User: I want to start with the surface this binder covers. The target is protein adenylyltransferase, an enzyme that attaches AMP to other proteins, and the binder is a 63-residue minibinder. These are the starting sequences.
Target: MFFDDALHYYLTEEDFYDDPFCDKNGVLINNLGISNTKDLNEAEKALSALQNTRLQENISVFLGNFDLQHLQNIHHQLFMDVYPWAGQLRRVNTYKGECIFLHYNSIAPLTDLLFSCLNNNFNHLINNKENIDLVCSFLARFFVVLNYIHPFREGNGRSQCFMLGQILFK
Starting binder: MTKKEKKKEKLELIKKYAARLIEDFREELESGSIIKFMTPEGAEEYRKELNEKIEYFEKILKL

In silico complex, binder last:
């Protein structure tokens, strides 16, 4: 498919700018004044665990309509004390030698399509909630794709787990 | 049904979902269609995120 290749070439020339989520030393920009990645990781774990516990105690909390904005709101709730960018989609590609997740320019349009699929099928899932194979096959595939999309700079797993929990308790 | 009985019934259904989702995510870790299109480095990070989902549901099973 050459269309995606041409688009990828054009977009990657613009990807050579600095990572807007990191300071000059490669440490994620944060609200804690931490300039060391190891210390930031420890603080992030502690603070996000407190917020995760709070959210899990109210799994039915209204954070949106099970769309991309809903996922962003979850991320904001989990990480707002840690990151000033909490709730924002990443604007950089993730690299370990080569790009390893979805290109950042594709995140919003492809995630919107994925969530449209979820929302178009919600009533079917609810009407068939006793059919474990149907519900779980759909949700497993949905979150496998979302895992590859990797919408945030960090905190993807915890954000997605909370949303998945909300869907199942619905 | 009482409010307590409805909550217990819902929790049992959620545990059934959790058990099956764990199986589905483990299958993806071993031979999933997406992971085979990733670089080795990308696959490692993808597996880490998928394992986090498995761990979440393992905790649900203990409720």
């Amino acid at each position: 498919m050459f269309f995606d290749d041409a688009l990828h070439y054009y977009l990657t020339e613009e990807d050579f700018y600095d990572d807007p989520f990191c300071d000059k030393n490669g440490v994620l920009i944060n609200n804690l004044g931490i300039s060391n990645t190891k210390d930031l990781n420890e603080a992030e774990k502690a603070l996000s665990a407190l917020q995760n516990t709070r959210l899990q105690e109210n799994i039915s909390v209204f954070l949106g309509n099970f769309d991309l904005q809903h996922l962003q709101n979850i991320h904001h709730q989990l990480f707002m004390d840690v990151y000033p960018w909490a709730g924002q989609l990443r604007r950089v590609n993730t690299y370990k030698g080569e790009c390893i997740f979805l290109h950042y320019n594709s995140i919003a349009p492809l995630t919107d399509l994925l969530f449209s699929c979820l929302n178009n099928n919600f009533n079917h899932l609810i009407n068939n909630k006793e059919n474990i194979d149907l519900v779980c096959s759909f949700l497993a595939r949905f979150f496998v794709v979302l895992n590859y999309i990797h919408p945030f700079r960090e905190g993807n797993g915890r954000s997605q787990c909370f949303m998945l929990g909300q869907i199942l308790f619905k | 049904m009482t409010k307590k009985e409805k909550k217990k019934e819902k929790l049992e259904l959620i545990k059934k979902y959790a058990a099956r989702l764990i199986e589905d995510f483990r299958e993806e870790l071993e031979s999933g269609s997406i992971i085979k299109f990733m670089t080795p480095e990308g696959a490692e990070e993808y597996r880490k995120e998928l394992n986090e989902k498995i761990e979440y549901f393992e905790k649900i099973l203990k409720l």
What does the binder sit against?

Model: A mostly helical surface. Its greasy part includes the target's I132, C136, A140, V144, L164 and L168, with F101 and F169 further out. Around that lie polar and charged spots: K96, D133, N147 and R158. The binder lays two helices joined by a loop across it. Helix 1 runs along I132 to V144 and reaches F169; helix 2 covers K96, F101 and N147, then G157 to L168. Structures and binding effects alike are computed, judged by how a structure prediction model scored the interface, and nothing here is measured.

User: First step: I14V with E49W. Binder I14, in helix 1, touches the target's F169; E49, in helix 2, only grazes N147, H150, N156 and G157. What is predicted to happen to binding if we go with both?

Model: It gets much weaker, by prediction, so the starting design remains the current lead. The model can't place either new side chain reliably, so there are no new contacts to interpret. Tryptophan is far bulkier than glutamate and may not fit there, but the step doesn't separate the two mutations.

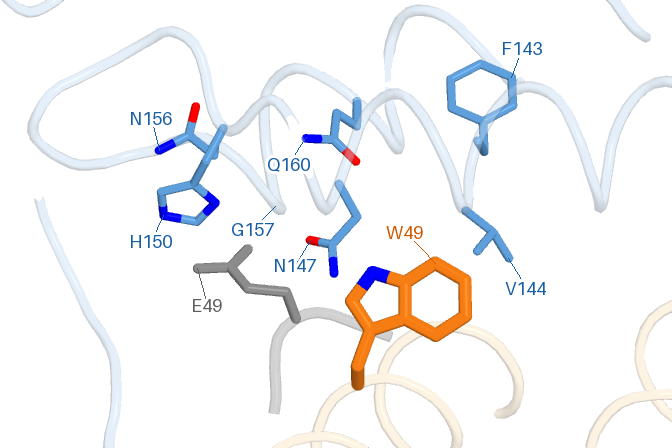
Close-up of E49W, with the old side chain in gray, the new one in orange and target residues, including N147, H150 and G157, in blue. In every panel, a dashed line is a polar contact in that particular model; some don't hold up in repeat predictions, and the text doesn't count them.

User: Next, Y17M with E41D. Binder Y17, in helix 1, hydrogen-bonds to the backbone of the target's K129 and lies against I132, V135, C136 and L168. E41, at the start of helix 2, rests on K96. Would one anticipate this variant to have weaker predicted binding to the target than the current lead?

Model: No; much better predicted binding is anticipated, and both mutations carry forward. That is surprising from residue 17 alone: M17 keeps only C136 and L168 and loses the hydrogen bond. D41 still meets K96. Nearby, binder E44 gains a salt bridge with K96, L13 reaches E130 and E45 reaches I100. The added charge pairing may help, though the contacts don't show which mutation matters.

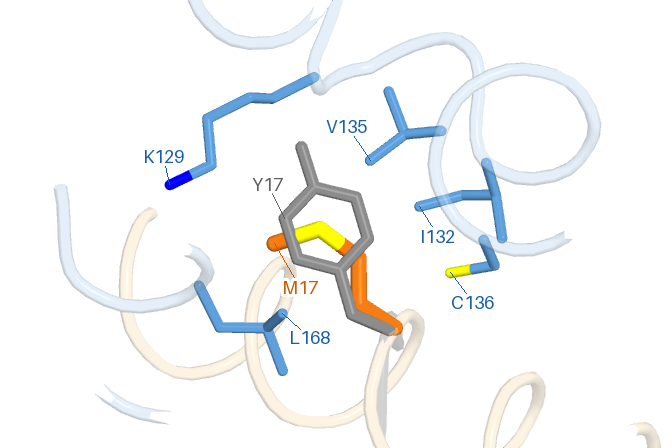
Close-up of Y17M beside the target's K129, I132, V135, C136 and L168.

User: Now D24L with F57L. Binder D24, in helix 1, sits against the target's A140; F57, in helix 2, against L164 and L168. What is the predicted net effect on binding when the current lead is altered this way?

Model: A large net gain, as modelled, so L24 and L57 join the current lead. L24 touches C136 as well as A140, while L57 keeps L164 but gives up L168. A few contacts from R20, L21 and F25 also disappear. A likely reason for the gain is that leucine suits the greasy C136 and A140 better than a charged aspartate does, but F57L came along too and can't be ruled out as a contributor.

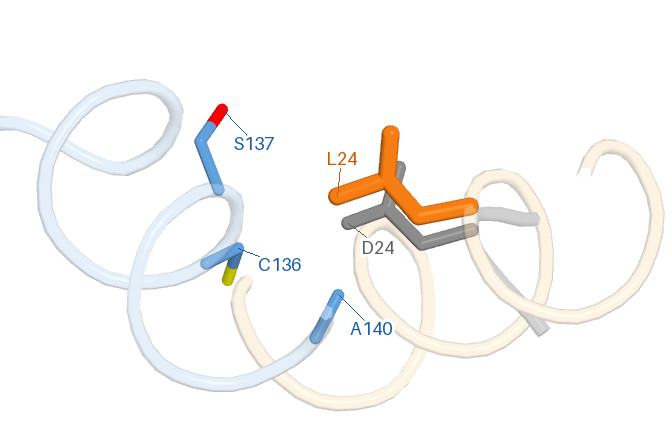
Close-up of D24L beside the target's C136, S137 and A140.

User: A basic question, but what does R20M do to predicted affinity for the target? Binder R20, in helix 1, touches the target's I132 and C136 and forms a salt bridge with D133.

Model: It reduces it, by a large predicted margin, and R20 stays. M20 still touches I132, D133 and C136, so contact isn't what goes missing. The likely cost is charge: methionine can't pair with D133. Binder E45 also loses its salt bridge with K96 in this model.

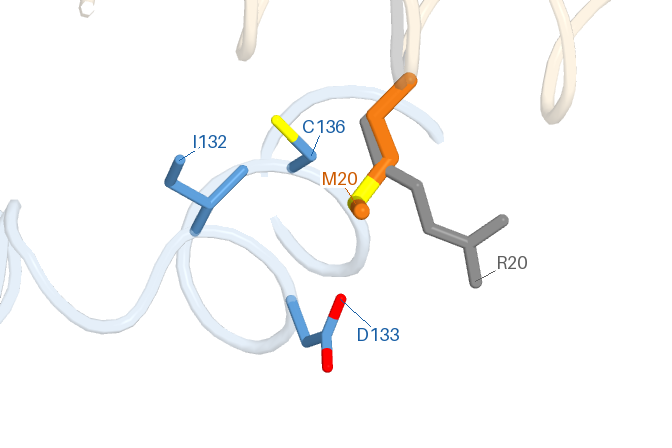
Close-up of R20M beside the target's I132, D133 and C136.

User: Give a verdict on L57R: tighter, looser or same predicted binding? L57, in helix 2, now rests on the target's L164.

Model: Much looser, according to the prediction, so L57 stays. The model has no reliable placement for R57, which leaves no new contacts to read. The probable problem is a charged side chain arriving where the neighbor is a greasy leucine.

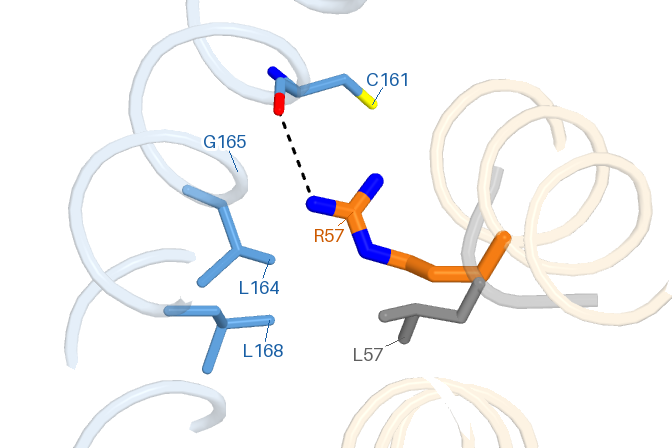
Close-up of L57R beside the target's C161, L164, G165 and L168.

User: What is predicted to happen to binding if we go with E52F? In the current lead, E52, in helix 2, touches the target's G157 and hydrogen-bonds to the backbone of R158.

Model: It improves, in the model's estimate, and F52 carries forward. The hydrogen bond goes, but F52 lies against G157, R158 and C161, and binder L50 now touches N147. The larger aromatic side chain probably makes up for the lost polar contact by covering more of the surface.

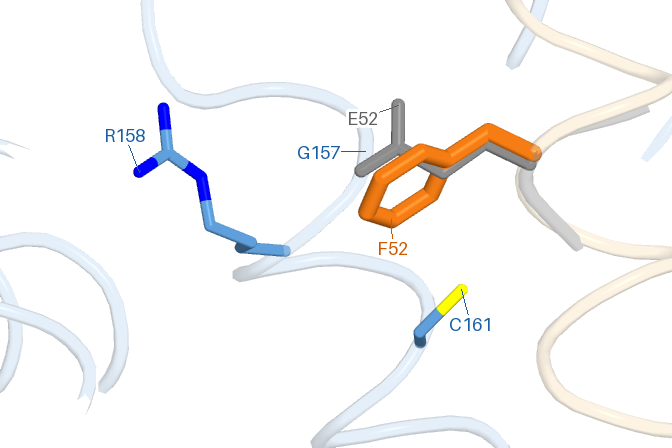
Close-up of E52F beside the target's G157, R158 and C161.

User: Would one anticipate the K10R variant to have weaker predicted binding to the target than the current lead? K10, near the start of helix 1, hydrogen-bonds to the backbone of the target's F169.

Model: No, comparable predicted binding is anticipated, and the current lead keeps K10. R10 makes the same hydrogen bond to the F169 backbone. Both side chains are long and positively charged, which probably makes them interchangeable here.

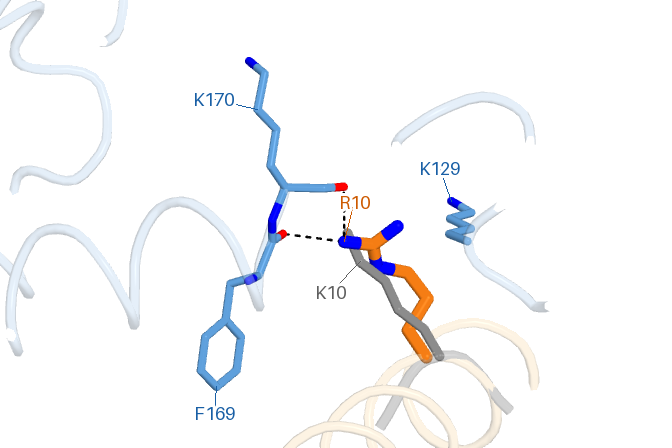
Close-up of K10R beside the target's K129, F169 and K170.

User: What is the predicted net effect on binding when the current lead is altered to give M38G? M38 is in the loop between the helices and touches the target's F101 and Y148.

Model: A net loss, as computed, so M38 stays. G38 makes no steady contact with the target. Binder F37 picks up Y148, but I34 loses V145 and Y148, and Y46 loses its hydrogen bond to the V144 backbone. Glycine has no side chain to cover the two aromatic residues, which likely explains at least part of the loss.

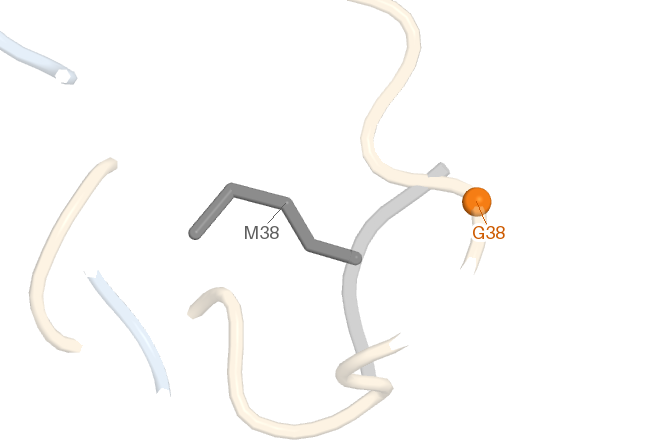
Close-up of M38G, the old binder laid onto the new pose, with no target residue close enough to be drawn.

User: What does I34L with Y56E do to predicted affinity? Binder I34, in the loop, touches the target's V144, V145 and Y148. Y56, in helix 2, touches C161, L164 and G165 and hydrogen-bonds to the G165 backbone.

Model: It reduces it, by prediction, and neither mutation is kept. L34 holds on to V144 alone, and E56 to C161 alone. Binder Y46 loses its hydrogen bond to the V144 backbone as well. Both positions give up contact, so the loss makes sense, but it can't be divided between them.

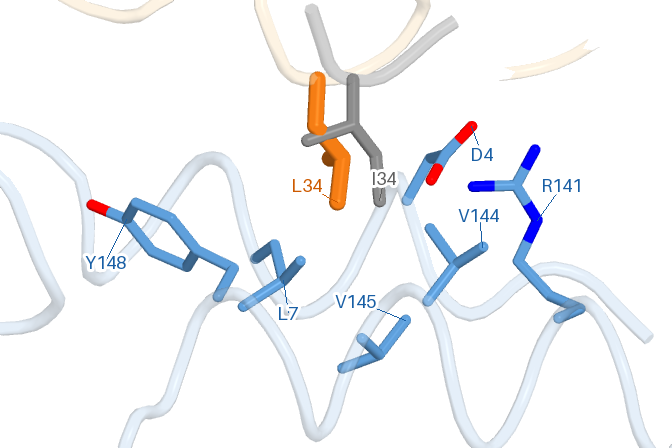
Close-up of I34L beside target residues including V144, V145 and Y148.

User: A verdict on E44Q with K53P: tighter, looser or same predicted binding? In helix 2, binder E44 has its salt bridge with the target's K96, and K53 hydrogen-bonds to N147 and Q160 while touching Q160 and C161.

Model: Much looser, on the model's reckoning, so E44 and K53 stay. Q44 has no steady contact with the target, and P53 keeps only C161. D41 and E45 also lose their contacts with K96. Proline tends to disrupt helices, which could account for much of this, but losing the charge at position 44 may contribute.

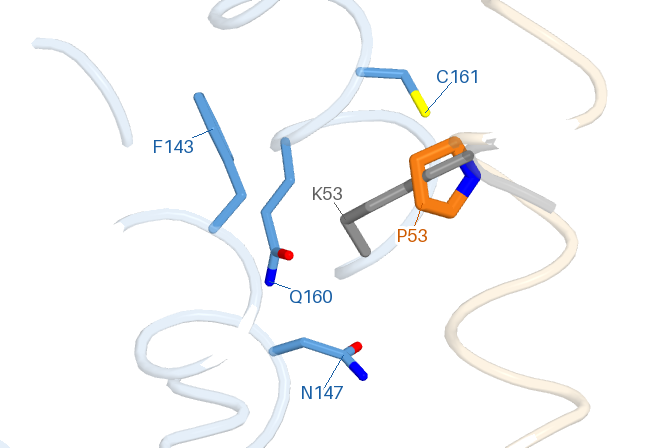
Close-up of K53P beside the target's F143, N147, Q160 and C161.

User: What is predicted to happen to binding with K16W and D41W? Binder K16, in helix 1, touches the target's I132; D41, in helix 2, touches K96.

Model: Predicted binding gets weaker, and the current lead is unchanged. W16 touches I132 and D133, and W41 still rests on K96. Elsewhere some contacts appear and others vanish, so contacts alone don't explain the result. One possibility is that D41W removes a negative charge beside the positive K96; K16W is just as untested on its own.

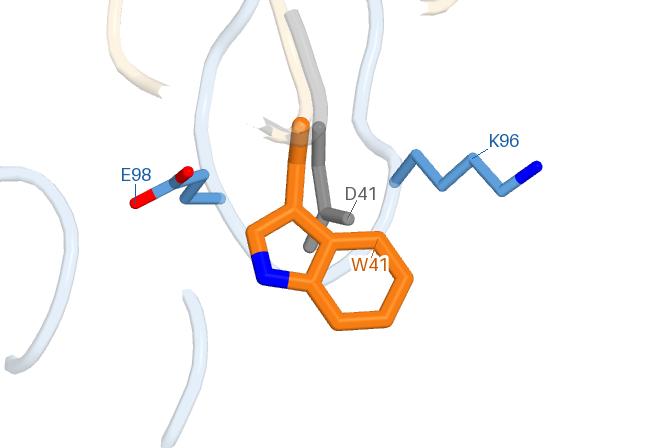
Close-up of D41W beside the target's K96 and E98.

User: Would one anticipate R20H with L24F to have weaker predicted binding than the current lead? Binder R20 touches the target's I132 and C136 and pairs with D133; L24 touches C136 and A140.

Model: Yes, the prediction is for looser binding, and R20 and L24 stay. H20 keeps I132 and C136 but not D133. F24 keeps both its contacts and adds S137. Losing the D133 salt bridge is the likelier cause, though the larger ring at position 24 could also matter.

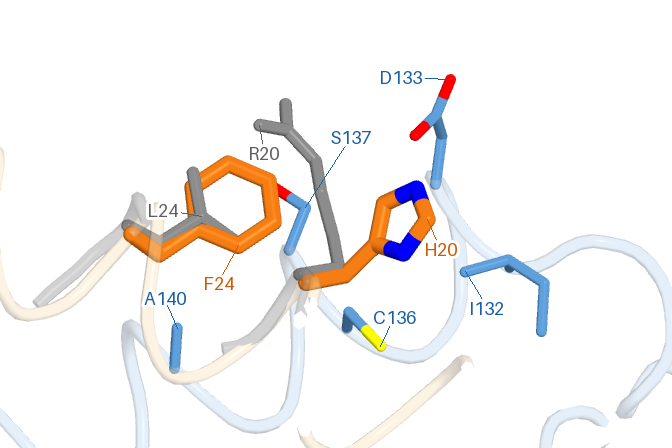
Close-up of R20H and L24F beside the target's I132, D133, C136, S137 and A140.

User: What is the predicted net effect of Y46F with K53Q? In helix 2, binder Y46 touches the target's F101, N147 and Y148; its side chain hydrogen-bonds to the V144 backbone, and its own backbone to N147. K53 hydrogen-bonds to N147 and Q160 and touches Q160 and C161.

Model: No real net effect is predicted, so the current lead stands. F46 touches the same three residues without either hydrogen bond, and Q53 keeps both of its own. The retained aromatic ring and polar side chain probably preserve most of what these positions offer.

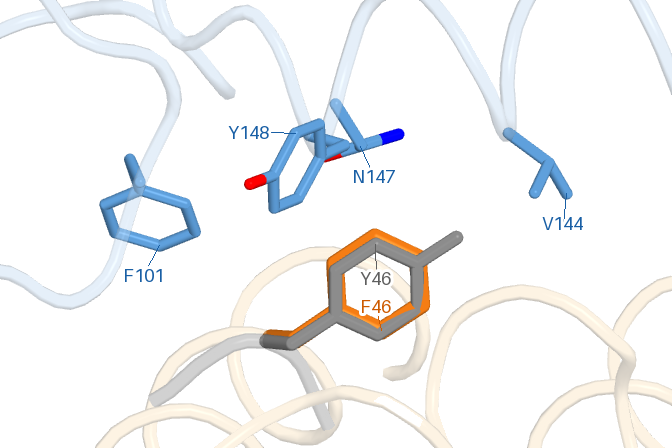
Close-up of Y46F beside the target's F101, V144, N147 and Y148.

User: And what does R20Q with Y56W do to predicted affinity? Binder R20 has its salt bridge with the target's D133, and Y56 touches C161, L164 and G165 and hydrogen-bonds to the G165 backbone.

Model: It leaves it about the same, as modelled, and the current lead is kept. Q20 touches I132 and C136 and hydrogen-bonds to D133. W56 still covers C161, L164 and G165, without the hydrogen bond. A polar link to D133 may be enough at position 20, even without the charge, though a benefit from W56 could be masking a small cost.

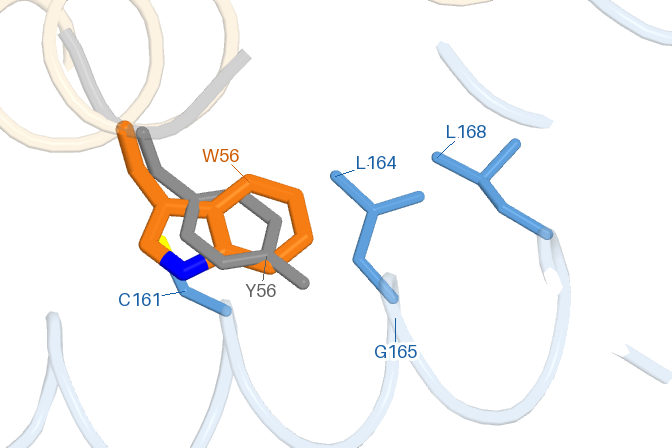
Close-up of Y56W beside the target's C161, L164, G165 and L168.

User: A verdict on I14A with K53N: tighter, looser or same predicted binding? Binder I14 touches the target's L168 and F169, and K53 has its hydrogen bonds to N147 and Q160.

Model: About the same, by prediction, so I14 and K53 stay. A14 still touches L168 and F169, and N53 keeps the hydrogen bond to N147 but not the one to Q160. K10 loses its hydrogen bond to the F169 backbone, while binder L11 and I60 now touch F169. Those new greasy contacts may offset the losses.

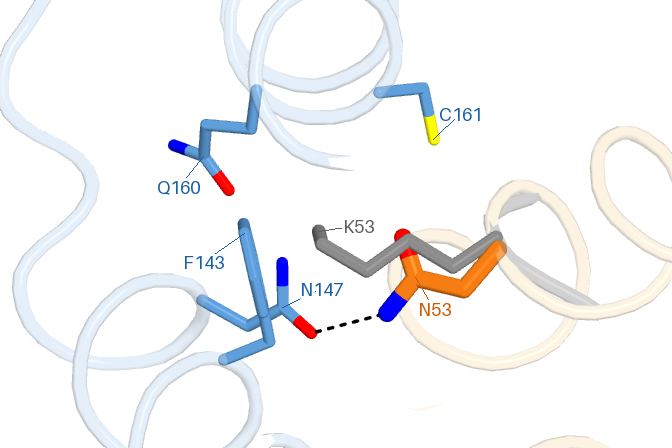
Close-up of K53N beside the target's F143, N147, Q160 and C161.

User: What is predicted to happen to binding if we go with L50H? L50, in helix 2, touches the target's N147.

Model: Predicted binding gets much weaker, and L50 stays. Yet H50 touches both V144 and N147, and binder E49 gains a hydrogen bond to the G157 backbone. Small losses at F25 and I34 hardly seem enough, so the contacts don't explain the size of the drop.

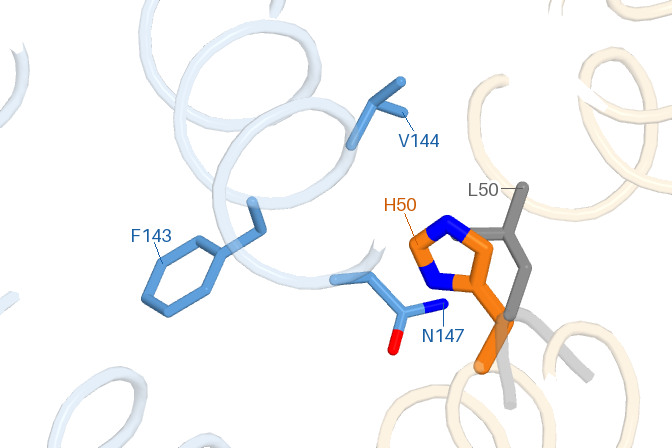
Close-up of L50H beside the target's F143, V144 and N147.

User: Would one anticipate E45I with F52Q to have weaker predicted binding than the current lead? In helix 2, binder E45 touches the target's K96, I100 and F101 and has a salt bridge with K96; F52 covers G157, R158 and C161.

Model: Yes, a predicted loss of binding is what the model gives, and neither is adopted. I45 touches only F101, and Q52 merely skims the three residues F52 covered. Giving up both a charge pair and an aromatic surface probably hurts, but the step can't say which counts more.

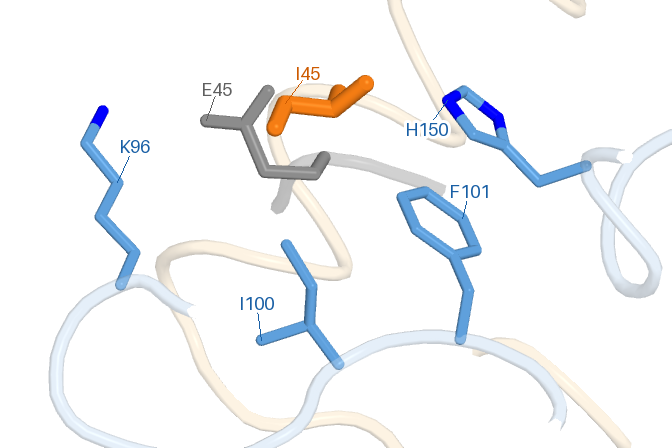
Close-up of E45I beside the target's K96, I100, F101 and H150.

User: Where does that leave the design?

Model: The best design overall is the current lead, the start plus Y17M, E41D, D24L, F57L and E52F. It is predicted to bind far better than the start, with a confidently modelled interface.
Final binder: MTKKEKKKEKLELIKKMAARLIELFREELESGSIIKFMTPDGAEEYRKELNFKIEYLEKILKL

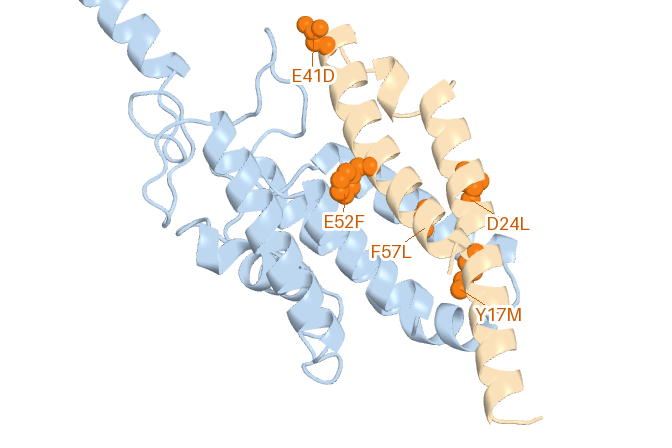
The whole final complex, target pale blue and binder pale orange, with the side chains that differ from the start as orange spheres.

User: So what does this target want from a binder?

Model: The predictions favor a greasy core with charge kept to particular spots. Against the target's C136, A140 and L164, they favor uncharged, greasy side chains at binder positions 17, 24 and 57. Arginine at 57 is the clearest thing to avoid; the gains at 17 and 24 came in paired steps.

At position 20, they favor a side chain that can make a polar link to D133. Arginine does, glutamine seems to serve, and methionine costs a lot. Around K96, acidic residues at 41, 44 and 45 look worth keeping, though each was replaced only alongside another mutation.

Further along helix 2, position 52 favors a broad aromatic side chain over G157, R158 and C161. Position 53 seems to accept polar side chains that reach N147, while proline there is best avoided. An aromatic ring looks sufficient at 46 and probably at 56, where glutamate came with a predicted loss. Position 50 favors leucine over histidine, for reasons the contacts leave open. In the loop, M38 should keep a real side chain to cover F101 and Y148. At position 10, either lysine or arginine should do.